YedY is the catalytic subunit of a bacterial sulfoxide reductase. The site considered here was formed mostly by loops, with contributions from helix and strand, and its partner was a helical minibinder of 72 residues.

Target sequence: MERLPPGQILTQRFPILTYGEEPEVSREAWRFALSGLVARPLTLTYEELLALPQVELTRDFHCVTRWSRLDVAWKGVRVRDLLERARPKEEAVAALVRSYGGYTTNLLLEDLLREDVILAHTLFGQPLPRERGGPVRLLVPHLYAWKSAKWVREIELLDHLELGFWERLGYHWRGDPWKEERFQEGPIPAASLRFRSRKEGP

Starting binder: NSERHYFAILAYLREVIQLQNDEIVEAVLKDVKNKKIDAKVLIKALREYIKREKNEELKAYARKIIKEVKKR

A model of the two together, with the target as the first chain:
């Protein structure tokens, strides 16, 4: 089984690619909300984030523009731990992730629940630099990097798929590197998501 | 929808051009050859990029990609 997803090229670098102006959010000003279809909405300051149980993960990083960096070392808080505290409602199937600066991306709730999805504040043992999404970014290592939202401020749980910024422009709604899901082909499966993500019954 | 593909391809190319990595460009050209990316849409997006880009080195790189698409 190959370590690189199809169509990826190994890099020893970790490129920083620019799209417009990058927001500047100090650690003191950073806030995060887990909201929407949860029984117990939560908010975190940066200090509160650091006081939660921390995990250190080494994961590969796959960009839709065909480069991959192996063995990227992160530290942060598991999103599944935050979700367990917030108690998603039964109808929650997806999320809209929002960043400072207005960026958005959508994710399935099942993708957010994976053990290696984190709010990352540390990269290679150092505070996460602003240009890489500091003070905190979402890390979703099993999907293409645009799903790992920089400068993350909110995860809102929804009972439907609401597309984020790149997905509305035509990037794939999910972005699985192992399926080469770069661009959207065919219809968005909003109805199918509801059936798959909900317990079905009369 | 070709319109959604156009804007996505434009955003995608913006990043590819900034990387200036010929190996990545070869992979993009393979996608064109295999009809995963429509050649006309790609050229249209590259021309839009060139129209708006100020950096002459990046513009030259984008023009190089257009040449390669047309050659193949």
């Amino acid at each position: 089984m190959e370590r690189l997803p199809p169509g990826q090229i190994l890099t020893q670098r970790f490129p920083i690619l620019t799209y417009g102006e990058e927001p500047e959010v100090s650690r003191e000003a950073w806030r995060f909300a887990l909201s929407g279809l949860v029984a117990r909405p939560l908010t975190l300051t940066y200090e509160e984030l650091l006081a939660l149980p921390q995990v250190e993960l080494t994961r590969d990083f796959h960009c839709v523009t065909r480069w991959s960096r192996l063995d990227v070392a992160w530290k942060g808080v598991r999103v599944r731990d935050l979700l367990e505290r917030a108690r998603p409602k039964e109808e929650a199937v997806a999320a809209l992730v929002r960043s400072y600066g207005g960026y958005t991306t959508n994710l399935l709730l099942e993708d957010l629940l994976r053990e290696d999805v984190i709010l990352a504040h540390t990269l290679f043992g150092q505070p996460l630099p602003r240009e890489r999404g500091g003070p905190v970014r979402l890390l979703v290592p099993h999907l293409y990097a645009w799903k790992s939202a920089k400068w993350v401020r909110e995860i809102e749980l929804l009972d439907h798929l609401e597309l984020g910024f790149w997905e509305r422009l035509g990037y794939h709604w999910r972005g699985d590197p192992w399926k080469e899901e770069r661009f959207q082909e065919g219809p968005i499966p909003a109805a199918s998501l509801r059936f798959r993500s909900r317990k079905e019954g009369p | 929808n070709s319109e959604r593909h156009y804007f996505a391809i434009l955003a995608y190319l913006r990043e590819v051009i900034q990387l200036q990595n010929d190996e990545i460009v070869e992979a993009v050209l393979k996608d064109v050859k295999n009809k995963k990316i429509d050649a006309k849409v790609l050229i249209k997006a590259l021309r839009e990029y060139i129209k708006r880009e100020k950096n002459e080195e990046l513009k030259a790189y984008a023009r190089k990609i257009i040449k390669e698409v047309k050659k193949r």

The binder's first helix ran from target L169 and F183, past T65, to P15 and L17, while its second helix lay against target I9 and R66. Each trial edited the baseline, the best binder so far. All structures and changes in binding came from computation, not measurement.

## Trial 1

The edits were H to T at position 5 and D to E at position 31. H5 had hydrogen-bonded to the backbone of target Q184, and D31 had formed a salt bridge with target R66. The pair was predicted to hurt binding and was dropped. T5 lost the hydrogen bond. E31 kept the bridge but approached target E180, which lost its own bridge to binder K36, so charge repulsion may have contributed.

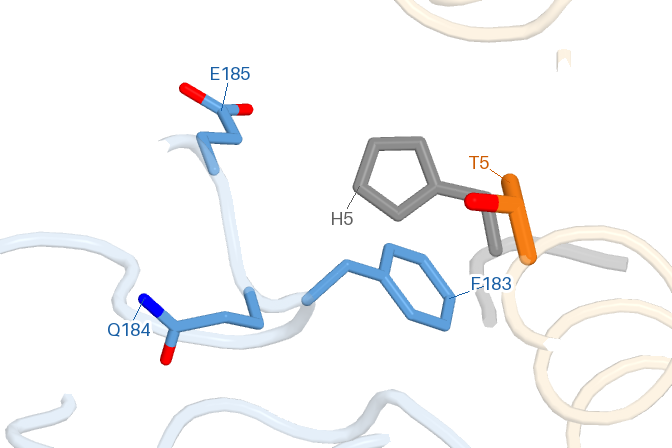
H to T at position 5 near target F183, Q184 and E185, with the old side chain gray, the new orange and the target blue. Here and below, any dashes link polar atoms that lie close in one sampled model; the description keeps to bonds found in a majority of the models.

## Trial 2

L to R at position 19 accompanied E to L at position 23. L19 had rested against target P15, L17 and W67, and E23 against target I9. For predicted binding, the edits were very harmful. No reliable pose emerged, perhaps because arginine brought charge into a nonpolar patch.

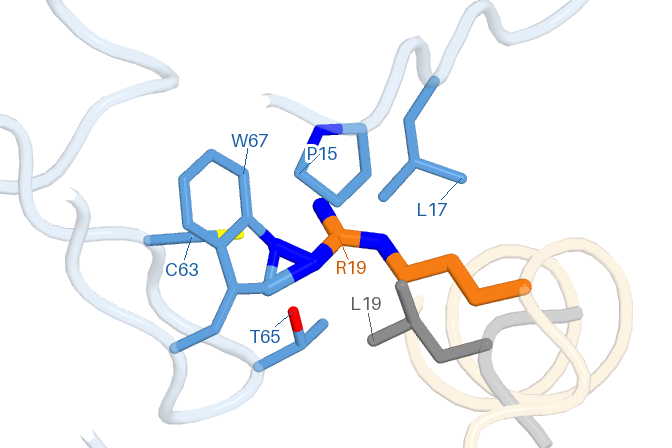
L to R at position 19, with target P15, L17 and W67.

## Trial 3

H to E at position 5 replaced the partner of target Q184, and V to E at position 28 replaced a residue that grazed target R66. Modelled binding was much looser than the baseline's. E28 bridged to target R66 and R182, but E5 made no lasting contact and binder Y12 lost its hydrogen bond to R66. The new salt bridges apparently could not compensate.

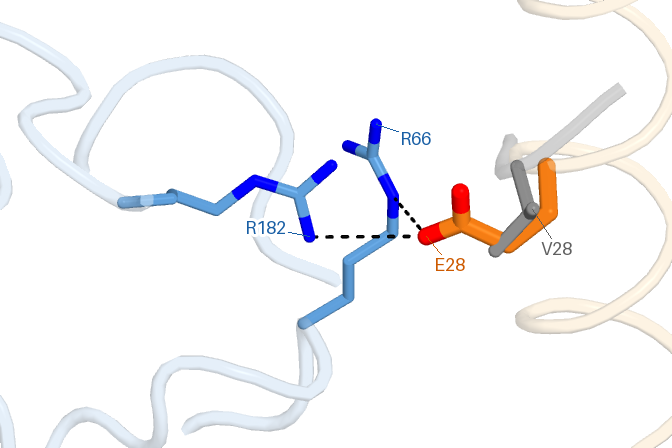
V to E at position 28, with target R66 and R182.

## Trial 4

F to G at position 7 came with L to F at position 42. F7 had leaned on target L169, while L42, in the third helix, had no persistent target contact. As far as predicted binding went, the pair was beneficial, and it entered the baseline. G7 only brushed L169, F42 stayed off the interface, and binder Y12 lost its hydrogen bond to target R66. These contacts did not explain the gain.

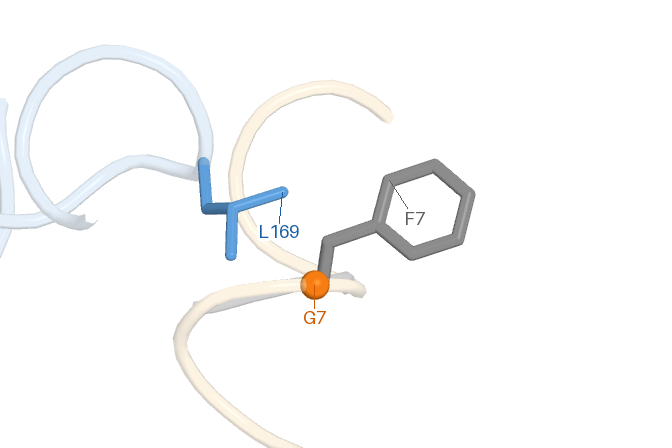
F to G at position 7, with target L169.

## Trial 5

The edits were A to F at position 8 and Q to W at position 18. A8 had nestled against target G170, Y171 and F183, its backbone hydrogen-bonded to that of L169; Q18 had touched target L17. The prediction pointed to a large loss of affinity. Both aromatic residues found contacts, but that backbone bond disappeared, as did binder H5's bond to target Q184. F8 probably held the helix too far out.

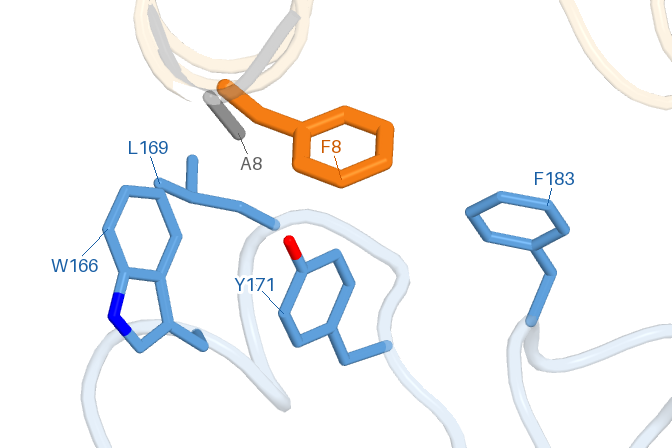
A to F at position 8, with target W166, L169, Y171 and F183, the old binder overlaid on the new pose.

## Trial 6

Y to Q at position 12 was paired with A to D at position 27. Y12 had lain among target V64, T65, Y171 and F183, and A27 against target R66. The edits were expected to hurt binding badly, and the binder could not be placed with confidence. Glutamine plausibly lacked the broad ring needed to span those neighbours, although D27 may have shared the blame.

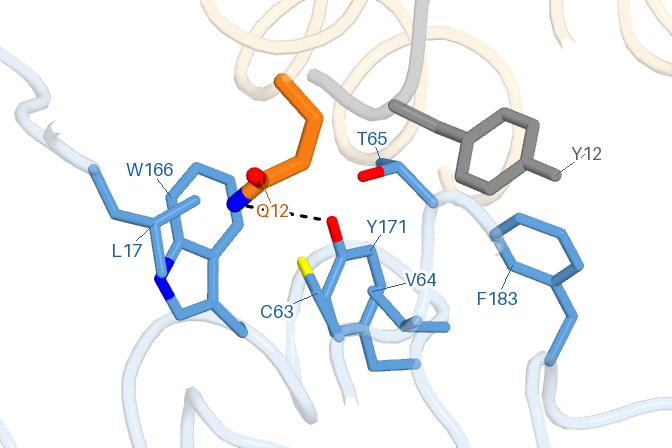
Y to Q at position 12, with target V64, T65, Y171 and F183.

## Trial 7

Y to I at position 12 replaced the same ring, while D to K at position 31 reversed the charge paired with target R66. For computed binding, this was very harmful. No dependable pose was found. Isoleucine may have fitted the ring's space poorly, and lysine would tend to repel arginine.

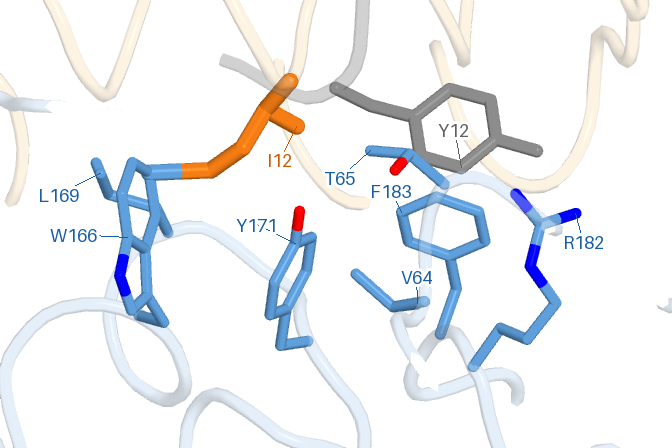
Y to I at position 12, with target V64, T65, Y171 and F183.

## Trial 8

I to V at position 17 accompanied A to L at position 27. I17 had made no stable target contact, and A27 had touched target R66. Predicted binding was tighter than the baseline's, and both edits were carried forward. L27 still lay against R66, and binder Y12 regained its hydrogen bond to that arginine, though binder I37 left target F183. Leucine may have steadied the arginine's long side chain, but its effect was not separated from that of V17.

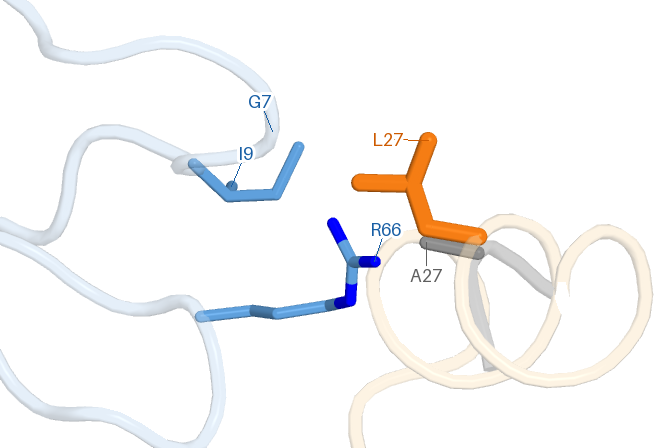
A to L at position 27, with target G7, I9 and R66.

## Trial 9

The edits were H to L at position 5 and D to Y at position 38. H5 had touched target G170 and hydrogen-bonded to Q184; D38 sat in a loop off the interface. In terms of predicted binding, the pair was neutral, and the baseline stood. Y38 made no lasting contact, while L5 met target G170, F183 and Q184, perhaps making up for the lost bond with packing.

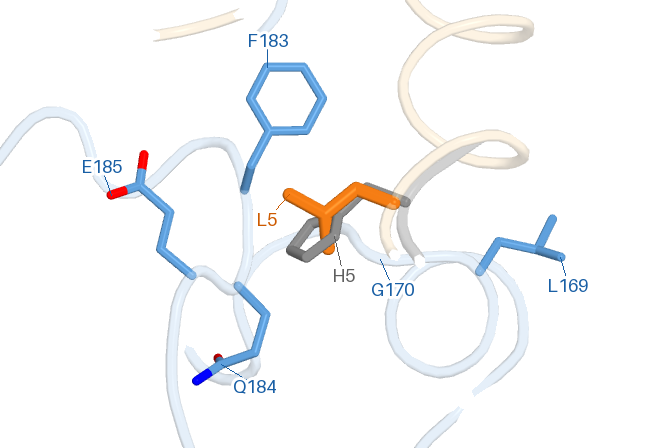
H to L at position 5, with target G170, F183 and Q184.

## Trial 10

Y to R at position 12 came with E to D at position 15. Y12 had both its ring contacts and its bond to target R66, and E15 had lain along target L17 and T65. The calculation indicated a steep loss of affinity, with no trustworthy pose. An arginine near R66 could have been repelled, and the shorter aspartate may have packed less well.

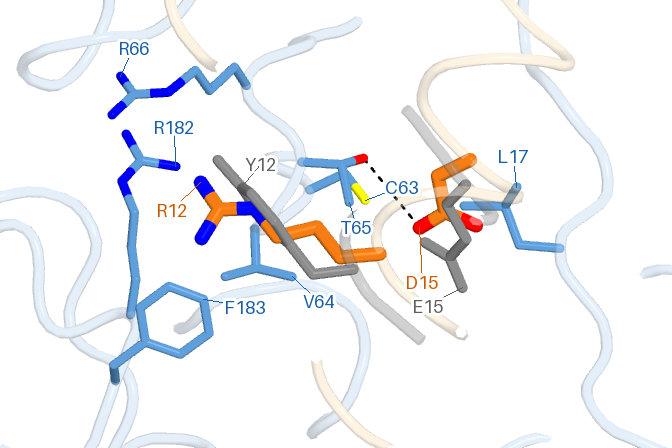
Y to R at position 12 and E to D at position 15, with target L17, T65, R66 and F183.

## Trial 11

S to N at position 2, a residue with no regular target contact, joined H to L at position 5, beside target G170 and Q184. Predicted binding was essentially unchanged, and neither edit was kept. N2 remained uninvolved and L5 touched only G170, again suggesting that the histidine's hydrogen bond was dispensable.

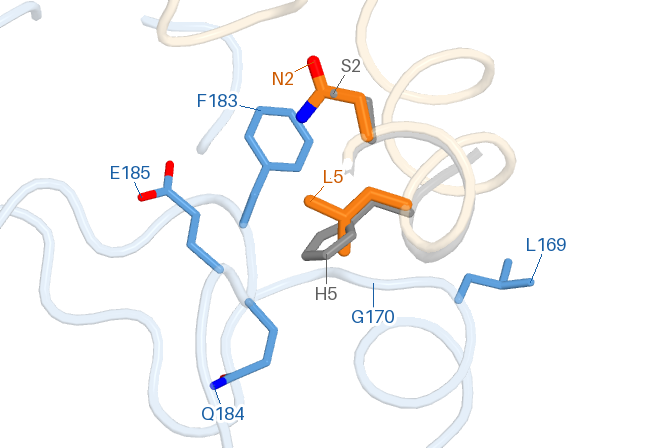
H to L at position 5 and S to N at position 2, with target G170, F183 and Q184.

## Trial 12

The edits were R to H at position 14 and I to E at position 24. R14 had skimmed target T18 and Y19, while I24 had pressed against target I9 and R66. For modelled binding, they were very harmful. H14 settled against Y19, but E24 made only glancing contacts, and binder Y12 lost its bond to R66. Replacing nonpolar packing with a charge was the likelier cause.

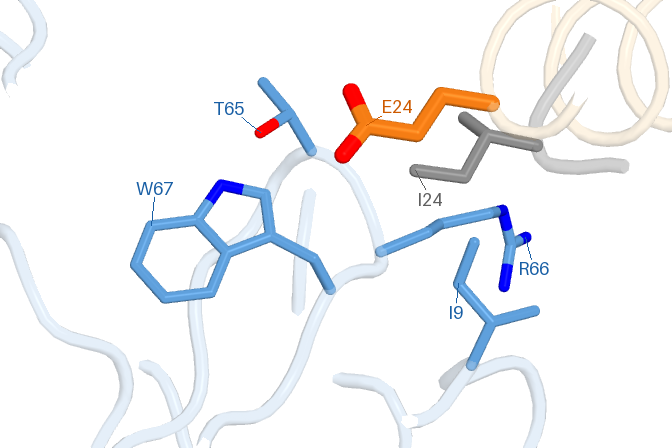
I to E at position 24, with target I9, T65, R66 and W67.

## Trial 13

Y to L at position 12 replaced the ring among target V64, T65, Y171 and F183, and Q to W at position 18 replaced a light contact with target L17. Computed binding was far looser than the baseline's. W18 packed against L17, but L12 retained only T65 and could not hydrogen-bond to target R66. Hydrophobicity alone seemed a poor substitute for tyrosine's shape.

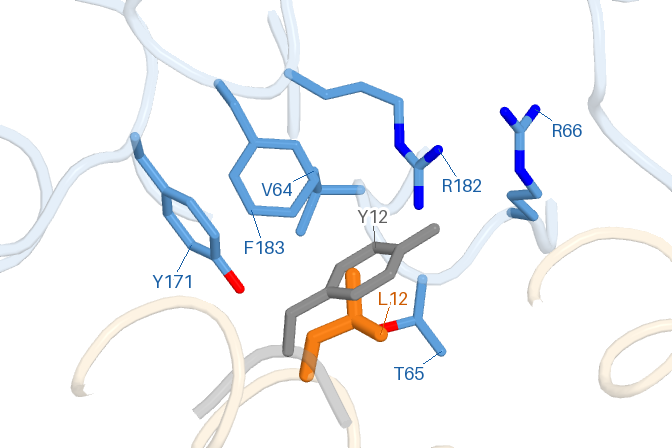
Y to L at position 12, with target V64, T65, R66, Y171 and F183.

## Trial 14

A to D at position 8 accompanied D to H at position 31. A8 had fitted against target L169, G170, Y171 and F183, and D31 had paired with target R66. As far as predicted binding went, the edits were strongly detrimental, leaving the pose uncertain. Burying an acid and giving up a salt bridge were both plausible causes.

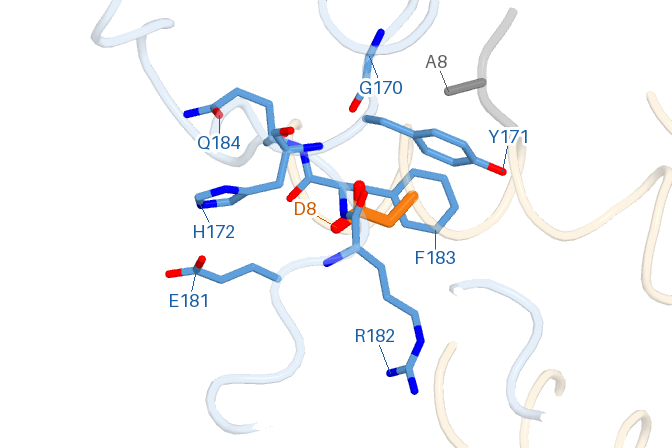
A to D at position 8, overlaid on the earlier pose, with target G170, Y171 and F183.

## Trial 15

Q to V at position 18 came with D to Y at position 31. Q18 had grazed target L17, and D31 had bridged to target R66. A large drop in affinity was predicted. There was no reliable pose to inspect, but losing the negative charge beside R66 seemed more consequential than altering a marginal contact.

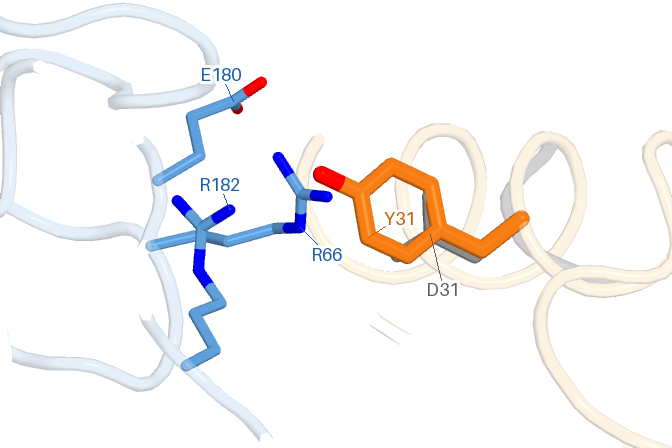
D to Y at position 31, overlaid on the earlier pose, with target R66, E180 and R182.

## Trial 16

The edits were G to V at position 7, which had brushed target L169, and L to D at position 19, which had covered target P15, L17 and W67. They were predicted to hurt binding. V7 packed against L169, and D19 formed a salt bridge with target R13, while binder A8 lost its backbone bond to L169. The bridge probably did not repay the lost nonpolar packing, and valine may also have shifted the helix.

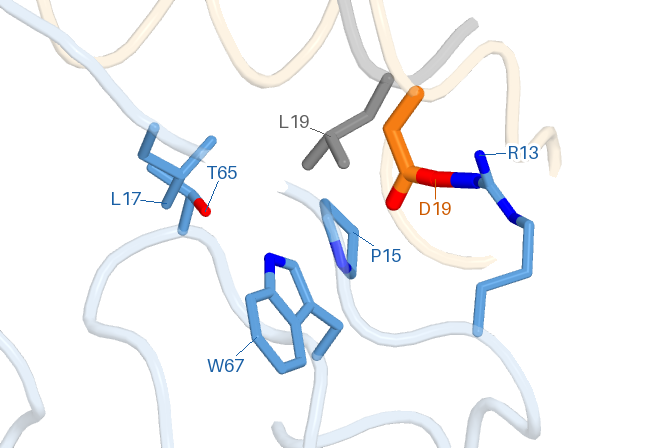
L to D at position 19, with target R13, P15, L17 and W67.

## Trial 17

V to M at position 28 was paired with D to S at position 31. V28 had lightly touched target R66, the salt-bridge partner of D31. For expected binding, the pair was very harmful, and no convincing pose resulted. Serine's lack of charge offered one explanation and crowding by methionine another.

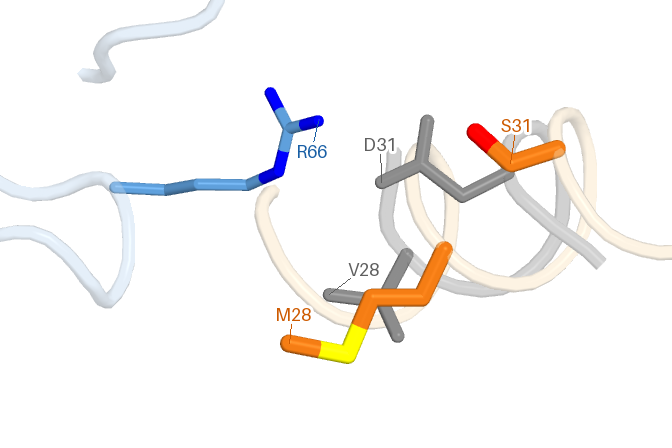
D to S at position 31 and V to M at position 28, overlaid on the earlier pose, with target R66.

## The final design

The best design came from trial 8 and was predicted to bind far better than the start. It carried F to G at position 7, I to V at position 17, A to L at position 27 and L to F at position 42.

Final binder: NSERHYGAILAYLREVVQLQNDEIVELVLKDVKNKKIDAKVFIKALREYIKREKNEELKAYARKIIKEVKKR

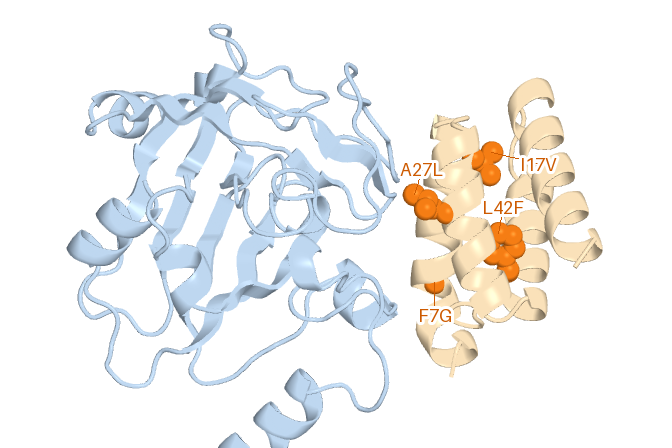
The final complex, with the target pale blue, the binder pale orange and side chains that differ from the start as orange spheres.

Because edits came in pairs, the preferences of single positions remained inferences. On the binder's first helix, the predictions favored a small residue at position 8, allowing a backbone bond to target L169; tyrosine at 12, spanning target V64, T65, Y171 and F183; and a nonpolar side chain at 19, against target P15, L17 and W67. Position 5 accepted histidine or leucine, and position 7 needed no large side chain.

On the second helix, they favored surrounding target R66 with nonpolar residues at 24 and 27 and an acid, preferably aspartate, at 31. They disfavored bulk or charge at 8, replacing the tyrosine at 12, charge at 19, acids at 24 or 27, and removing the acid at 31. Designs that gained salt bridges while giving up established contacts were predicted to bind less well.